Nanobody substitutions against a Weissella nucleotidyltransferase domain protein

The target, a polymerase beta nucleotidyltransferase domain-containing protein from Weissella (possibly one domain of it): MLLNLPTEKLSLNEIKQRVKSIFSQYDIKKAYIYGSYVNGNFDFTSDYDLLLDGFYGKGQPFIGHKASLRELQRKLEKALNREVDIILLSNLMSPSTNKLDEEFKQNVKRDMVLIYGE

The starting nanobody: QVQLQESGGGLVQAGGSLRVSCAASGRTSRIRDMAWFRQAPGKEREFLAAMLKTGRIYYGDSVRGRFTISRDYAKNSVDLQLDGLRPEDTAVYYCAALELPLNVEVEEEYDYWGQGTQVTVSS

The predicted pose of the binder on its target:
Amino acid sequence: MLLNLPTEKLSLNEIKQRVKSIFSQYDIKKAYIYGSYVNGNFDFTSDYDLLLDGFYGKGQPFIGHKASLRELQRKLEKALNREVDIILLSNLMSPSTNKLDEEFKQNVKRDMVLIYGE
Amino acid sequence: QVQLQESGGGLVQAGGSLRVSCAASGRTSRIRDMAWFRQAPGKEREFLAAMLKTGRIYYGDSVRGRFTISRDYAKNSVDLQLDGLRPEDTAVYYCAALELPLNVEVEEEYDYWGQGTQVTVSS
Repeated sequence: MLLNLPTEKLSLNEIKQRVKSIFSQYDIKKAYIYGSYVNGNFDFTSDYDLLLDGFYGKGQPFIGHKASLRELQRKLEKALNREVDIILLSNLMSPSTNKLDEEFKQNVKRDMVLIYGE
Repeated sequence: QVQLQESGGGLVQAGGSLRVSCAASGRTSRIRDMAWFRQAPGKEREFLAAMLKTGRIYYGDSVRGRFTISRDYAKNSVDLQLDGLRPEDTAVYYCAALELPLNVEVEEEYDYWGQGTQVTVSS
């Protein structure tokens, strides 16, 4: 009997294949995976932690960005069959405000693995 | 789903201090950022402070230097210390939470809101 687990850990190549056509629909140059997926503590309860290099535009940024980013998150969760947590590279490029902020940035930069883009 | 509960509001004399706390319950793993806003009678809701999942902190211009946001890991809460209170600080103080990396100063971006806690500053 085979379990239908919606939370099985996908290989890196499988993730790259599933996200390519989704990310191409948005203003995104690159995307990375980090966190427990990379660090080896990934289990059936873990999210895919994604860092996006994109969403730099102006215009009606709050409402437009929220709708677009929420749509993207839902598409990714459907394609990857697991919850997805998103952060933006622009948040990491700002100067750190405290030790926790700096430690988080360094951990992400150390662990991140390219999954979309050049 | 996430539920937010503020506490710590009340009546305080001008020049005094007060600490408001926000406890989150439910699906808290979905919470990325938490913030405090306030709304005085007849005014728009005003951004006060935010604590991001990354540890980054932002403050609104009107309260910089007087209010301090912090996280209490033992209580799993985000607190706002209100110092140097003035009558114009009288308002309902709201806790809010975000699931996405959006603009933390914009109230329309927030997914969850508490019921608010009243802070009244007497002269």

The target site spans helical residues from Phe62 to Glu77, a strand from Asp85 to Leu88 with Asp47 and Glu83 in nearby loops, and a stretch of helix and loop from Asn91 to Lys105. Numbering is sequential along each chain and follows no antibody scheme.

All structures and outcomes here are computed rather than measured, and real binding may differ. Each step alters the parent, meaning the best nanobody so far.

1. Does changing arginine 30 to tyrosine, threonine 54 to asparagine, glutamate 108 to aspartate and glutamate 109 to phenylalanine improve recognition of the target? No, predicted recognition worsens. The substitutions span all three binding loops (CDRs), but neither design is placed reliably on the target, so contacts cannot explain the result.

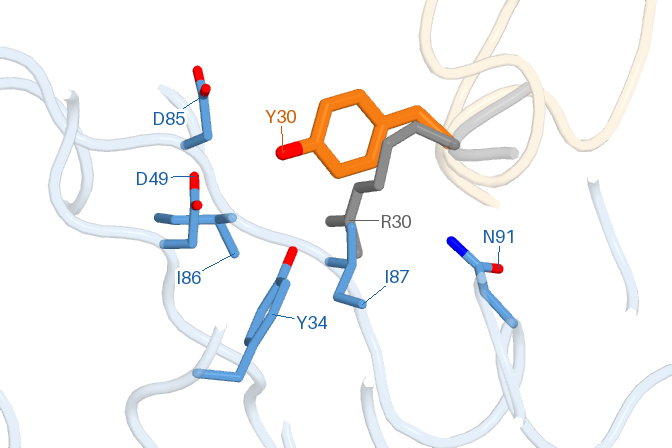
Arginine 30 (gray) to tyrosine (orange), with the old binder overlaid on the new pose, near target Tyr34, Asp49, Asp85 and Ile87 (blue). Dashes in these pictures mark polar contacts in a single prediction; only those that persist from model to model count as bonds in the text.

2. What does glycine 55 to tyrosine do to affinity? It raises predicted affinity greatly, and this design becomes the parent. The nanobody now has a credible pose, in which Tyr55 of CDR2 lies against target Leu100, Asp101 and Phe104 while its backbone hydrogen-bonds to target Asn98. The ring probably anchors the loop by covering nonpolar surface that glycine cannot reach.

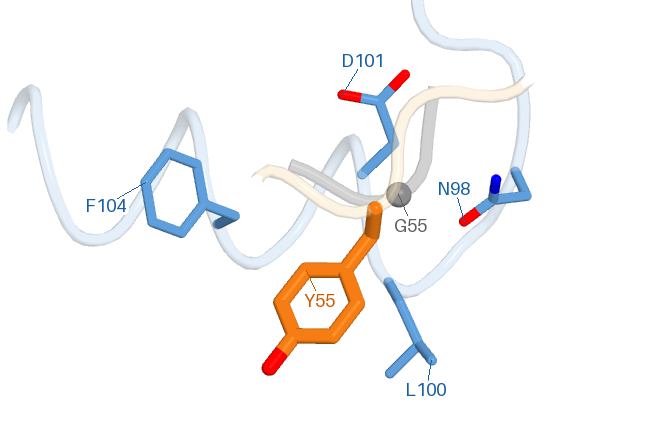
Glycine 55 to tyrosine, with target Asn98, Leu100, Asp101 and Phe104.

3. Is valine 106 to leucine bad news for binding? No, the prediction is about neutral, and the parent stays. Neither side chain at this CDR3 position keeps a lasting contact with the target.

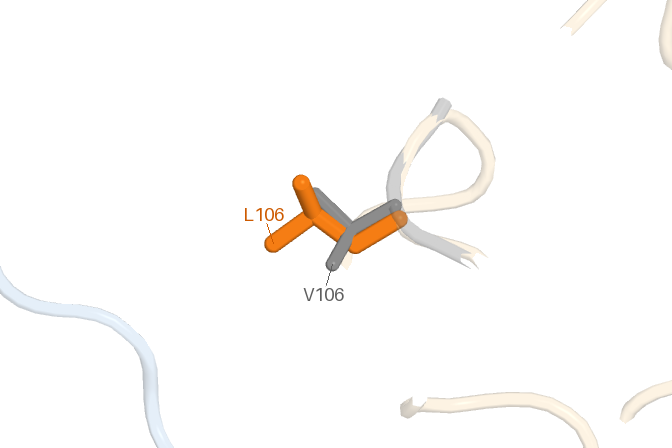
Valine 106 to leucine, with no target residue close enough to draw.

4. Are arginine 30 to histidine and leucine 102 to histidine a help, a hindrance or neither? A predicted hindrance. In CDR1, Arg30 forms salt bridges with target Glu77 and Glu83 and a hydrogen bond with Gln73, whereas the shorter, mostly neutral histidine reaches only Glu83. In CDR3, position 102 keeps target Lys66 but loses His65. Either loss could matter.

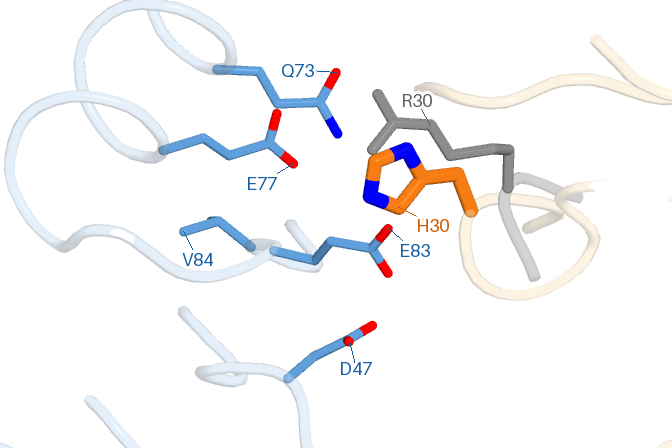
Arginine 30 to histidine, with target Gln73, Glu77 and Glu83.

5. Do isoleucine 57 to valine and leucine 100 to phenylalanine improve recognition? No, modelled recognition declines. CDR2 position 57 retains its backbone hydrogen bond to target Thr97. In CDR3, Phe100 adds target Lys66 to leucine's contacts with Leu69, Arg70 and Gln73, but binder Arg30 loses its salt bridge to target Glu83. The larger ring may nudge the binder out of place.

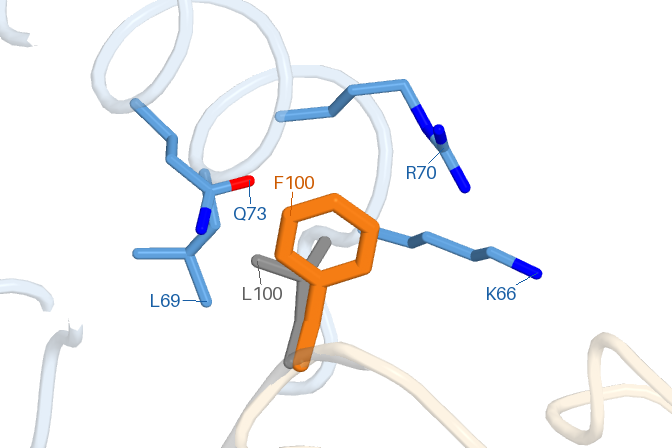
Leucine 100 to phenylalanine, with target Lys66, Leu69, Arg70 and Gln73.

6. What happens to affinity with tyrosine 55 to leucine, proline 101 to threonine, leucine 102 to valine and glutamate 109 to aspartate? It is predicted to fall sharply. Binder Leu55 loses target Asp101 and Phe104. In CDR3, Thr101 only grazes target Leu88 and Asn91, where proline rests against Leu69, Ile86 and Leu88. Binder Val102 loses target His65, while binder Asp109 keeps the backbone bond to target Lys66. Looser packing in several places is a likely cause.

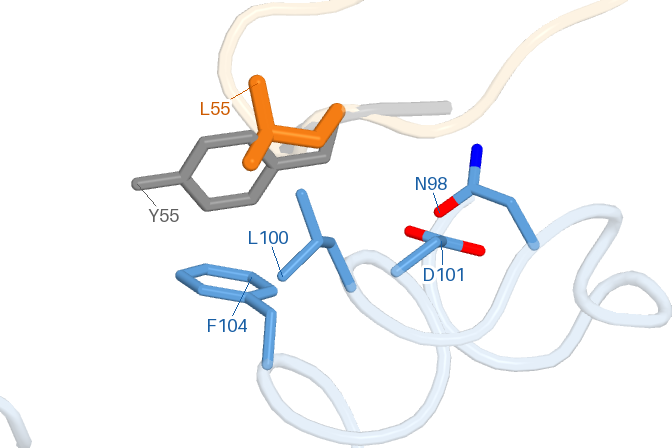
Tyrosine 55 to leucine, with target Asn98, Leu100, Asp101 and Phe104.

7. Do arginine 56 to aspartate and proline 101 to phenylalanine spell trouble? Yes, predicted binding suffers badly, and the pose becomes uncertain. In the parent, Arg56 of CDR2 pairs with target Asp101 and hydrogen-bonds to the backbone of target Pro95. Reversing its charge may cause repulsion, and phenylalanine may be too bulky for proline's place.

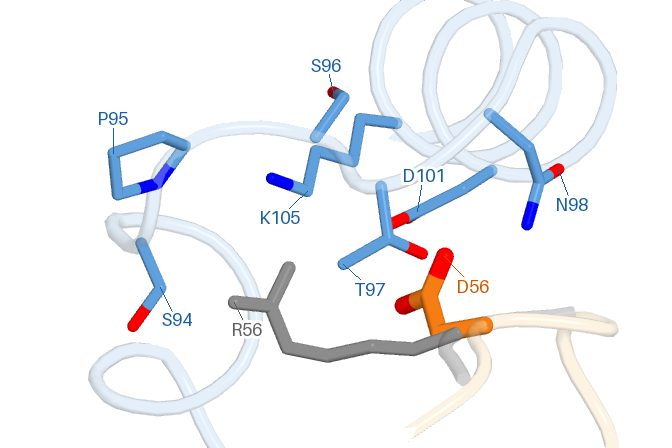
Arginine 56 to aspartate, overlaid on the parent's pose, with target Pro95, Thr97, Asp101 and Lys105.

8. What is the verdict on arginine 56 to serine with tyrosine 110 to serine? A large hindrance to predicted binding. Binder Ser56 hydrogen-bonds to target Asp101 but lacks arginine's salt bridge and its contacts with target Pro95 and Thr97. CDR3 position 110 only brushes target Lys66 either way. The pose also shifts, separating binder Glu99 from target Arg70 and binder Leu102 from target Lys66.

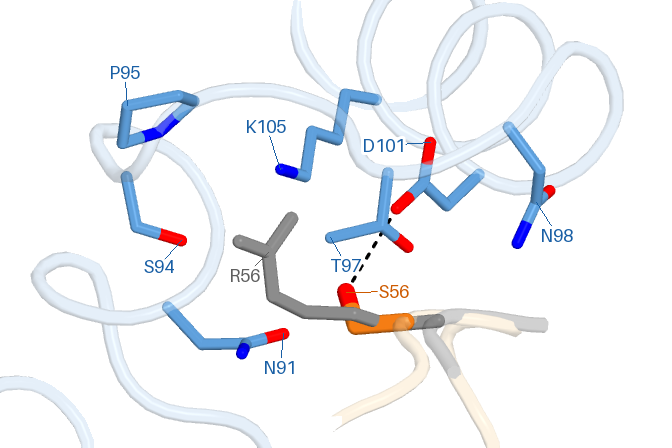
Arginine 56 to serine, with target Pro95, Thr97, Asp101 and Lys105.

9. Is recognition improved by lysine 53 to asparagine, tyrosine 55 to histidine, arginine 56 to glycine and leucine 102 to aspartate? No, it is predicted to be far worse, with no dependable pose. CDR2 gives up the Lys53 salt bridge to target Asp85 along with its tyrosine and arginine, while CDR3 loses a leucine that touches target His65 and Lys66. The blame cannot be divided among them.

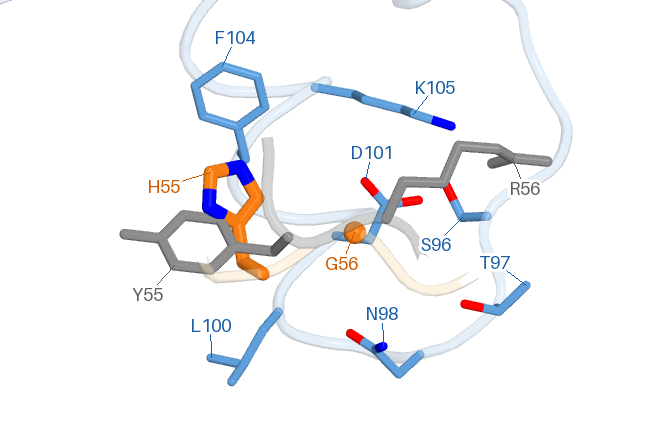
Tyrosine 55 to histidine and arginine 56 to glycine, with target Thr97, Asn98, Leu100, Asp101 and Phe104.

10. How does tyrosine 55 to asparagine affect affinity? It lowers computed affinity. Binder Asn55 keeps the backbone bond to target Asn98 and still touches target Leu100 and Asp101, but no longer Phe104. This lone substitution suggests that reaching Phe104 is part of the ring's value.

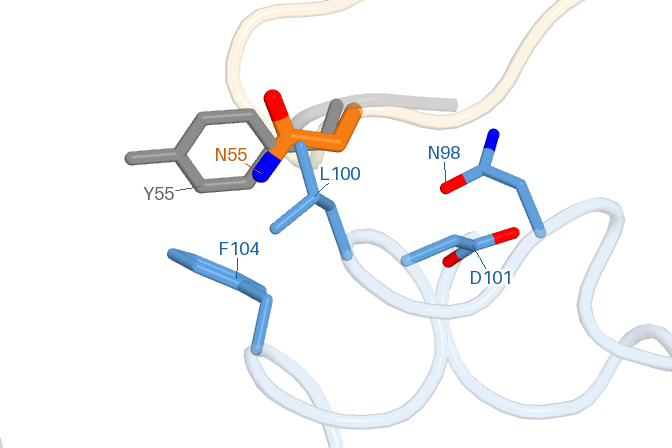
Tyrosine 55 to asparagine, with target Asn98, Leu100, Asp101 and Phe104.

11. Are isoleucine 57 to methionine and proline 101 to aspartate bad news? No, good news: predicted binding rises, and both enter the parent. Binder Met57 keeps the backbone bond to target Thr97 and adds contact with Asn98. Binder Asp101 trades target Leu69 and Ile86 for Ile87, and hydrogen-bonds to target Asn91 and the Leu88 backbone. These gains may outweigh the losses elsewhere, which include the salt bridge from binder Arg56 to target Asp101.

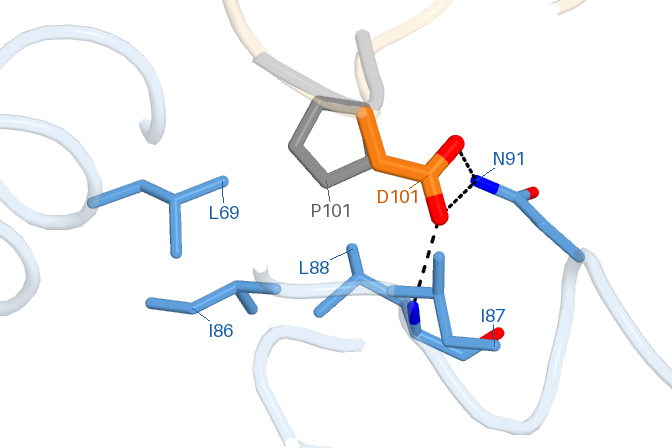
Proline 101 to aspartate, with target Leu69, Ile86, Ile87, Leu88 and Asn91.

12. Do tyrosine 58 to lysine and leucine 100 to aspartate help, hinder or neither? They hinder modelled binding greatly. CDR2 position 58 has no persistent target contact in either form. Binder Asp100 gains a salt bridge with target Arg70 but loses target Leu69. The charge pair may be poor compensation for nonpolar packing, though an indirect effect of the lysine is possible.

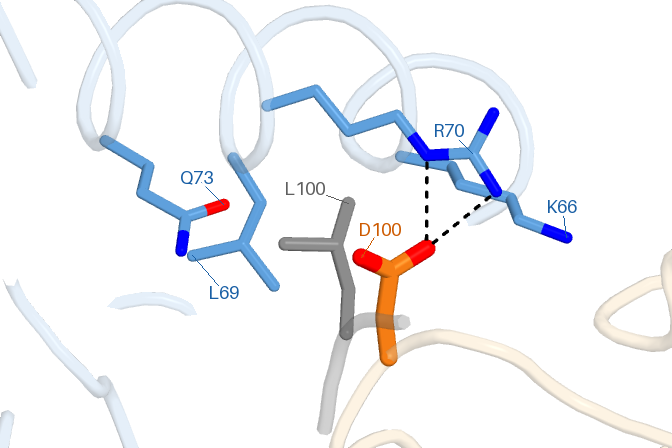
Leucine 100 to aspartate, with target Lys66, Leu69, Arg70 and Gln73.

13. Do isoleucine 31 to valine, glutamate 99 to aspartate, valine 104 to proline and glutamate 109 to glutamine improve recognition? Yes, predicted recognition improves, and all four join the parent. In CDR3, Asp99 pairs with both target Arg70 and Arg74, where glutamate engages only Arg70. Binder Gln109 keeps the backbone bond to target Lys66 and adds contact with Phe62. Positions 31 (CDR1) and 104 (CDR3) make no lasting contact before or after. No substitution can be credited alone.

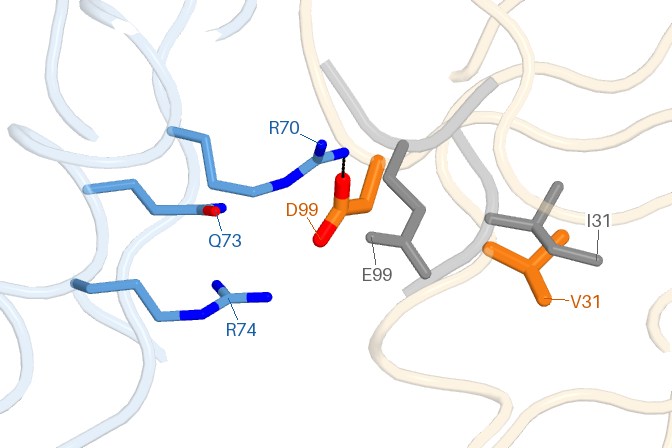
Glutamate 99 to aspartate and isoleucine 31 to valine, with target Arg70, Gln73 and Arg74.

14. What do arginine 27 to methionine and leucine 100 to isoleucine do to affinity? They lower expected affinity steeply. In CDR1, both position 27 and Arg30 lose their salt bridges to target Glu83. Binder Ile100 keeps target Leu69 and Arg70 and adds Lys66, but binder Asp101 loses its backbone bond to target Asn91. Lost charge pairing and altered loop shape may both contribute.

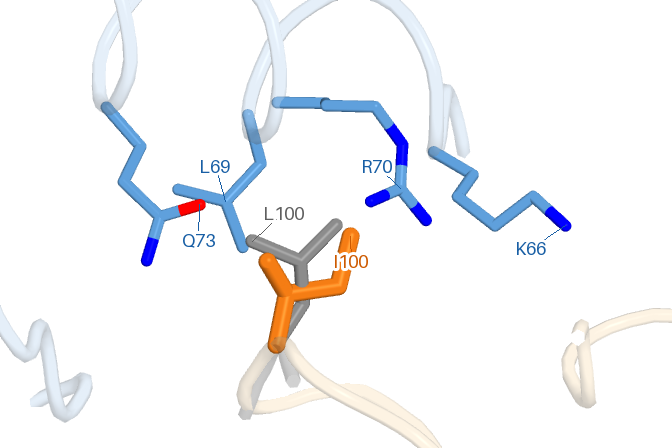
Leucine 100 to isoleucine, with target Lys66, Leu69, Arg70 and Gln73.

15. Is leucine 102 to phenylalanine, together with valine 106 to leucine, bad news? Yes, predicted binding suffers. Binder Phe102 keeps target Leu69 but loses Lys66. Binder Val106 touches target Phe62 in this parent and leucine does not, so the substitution that is neutral in step 3 may carry a cost here.

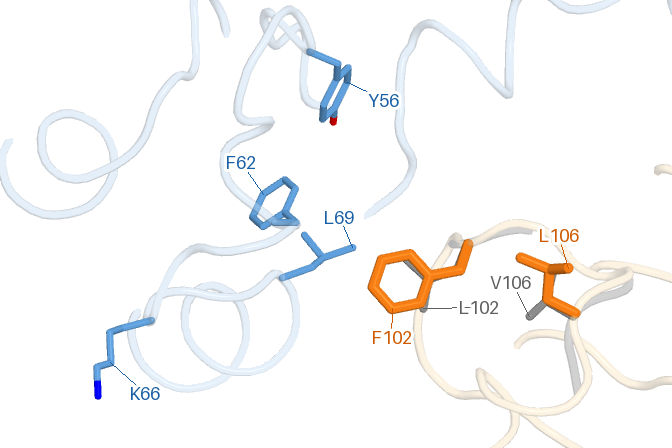
Leucine 102 to phenylalanine and valine 106 to leucine, with target Tyr56, Phe62, Lys66 and Leu69.

The best design comes from step 13 and also carries the substitutions of steps 2 and 11. Its interface is confidently modelled, and it is predicted to bind far better than the start.

Its sequence: QVQLQESGGGLVQAGGSLRVSCAASGRTSRVRDMAWFRQAPGKEREFLAAMLKTYRMYYGDSVRGRFTISRDYAKNSVDLQLDGLRPEDTAVYYCAALDLDLNPEVEEQYDYWGQGTQVTVSS

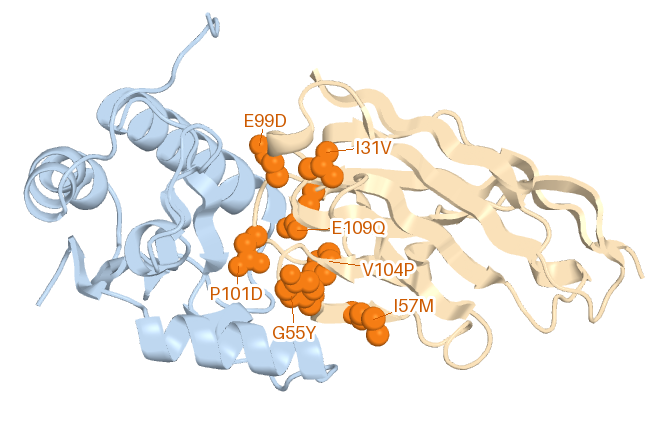
The final complex, with the target pale blue, the binder pale orange and side chains that differ from the start as orange spheres.

Against this target, the predictions most clearly favor tyrosine at binder position 55, covering target Leu100 and Phe104. They also favor matched charges: binder Arg27, Arg30, Arg32 and Lys53 face the acidic target residues Asp47, Glu77, Glu83 and Asp85, while binder Asp99 and Asp111 face target Lys66, Arg70 and Arg74.

The preferred binder also has a long arginine at 56 reaching the target backbone at Ser94 and Pro95, and a hydrogen-bonding aspartate at 101 beside target Leu88 and Asn91. Its leucines at 100 and 102 lie against target Leu69, and its Val106 and Gln109 meet target Phe62.

The predictions argue against a smaller side chain at binder position 55. They also discourage removing the basic residues of CDR1 and CDR2, or swapping the binder's leucines at 100 and 102 for charged, aromatic or beta-branched residues, though these last two warnings rest on substitutions made in combination.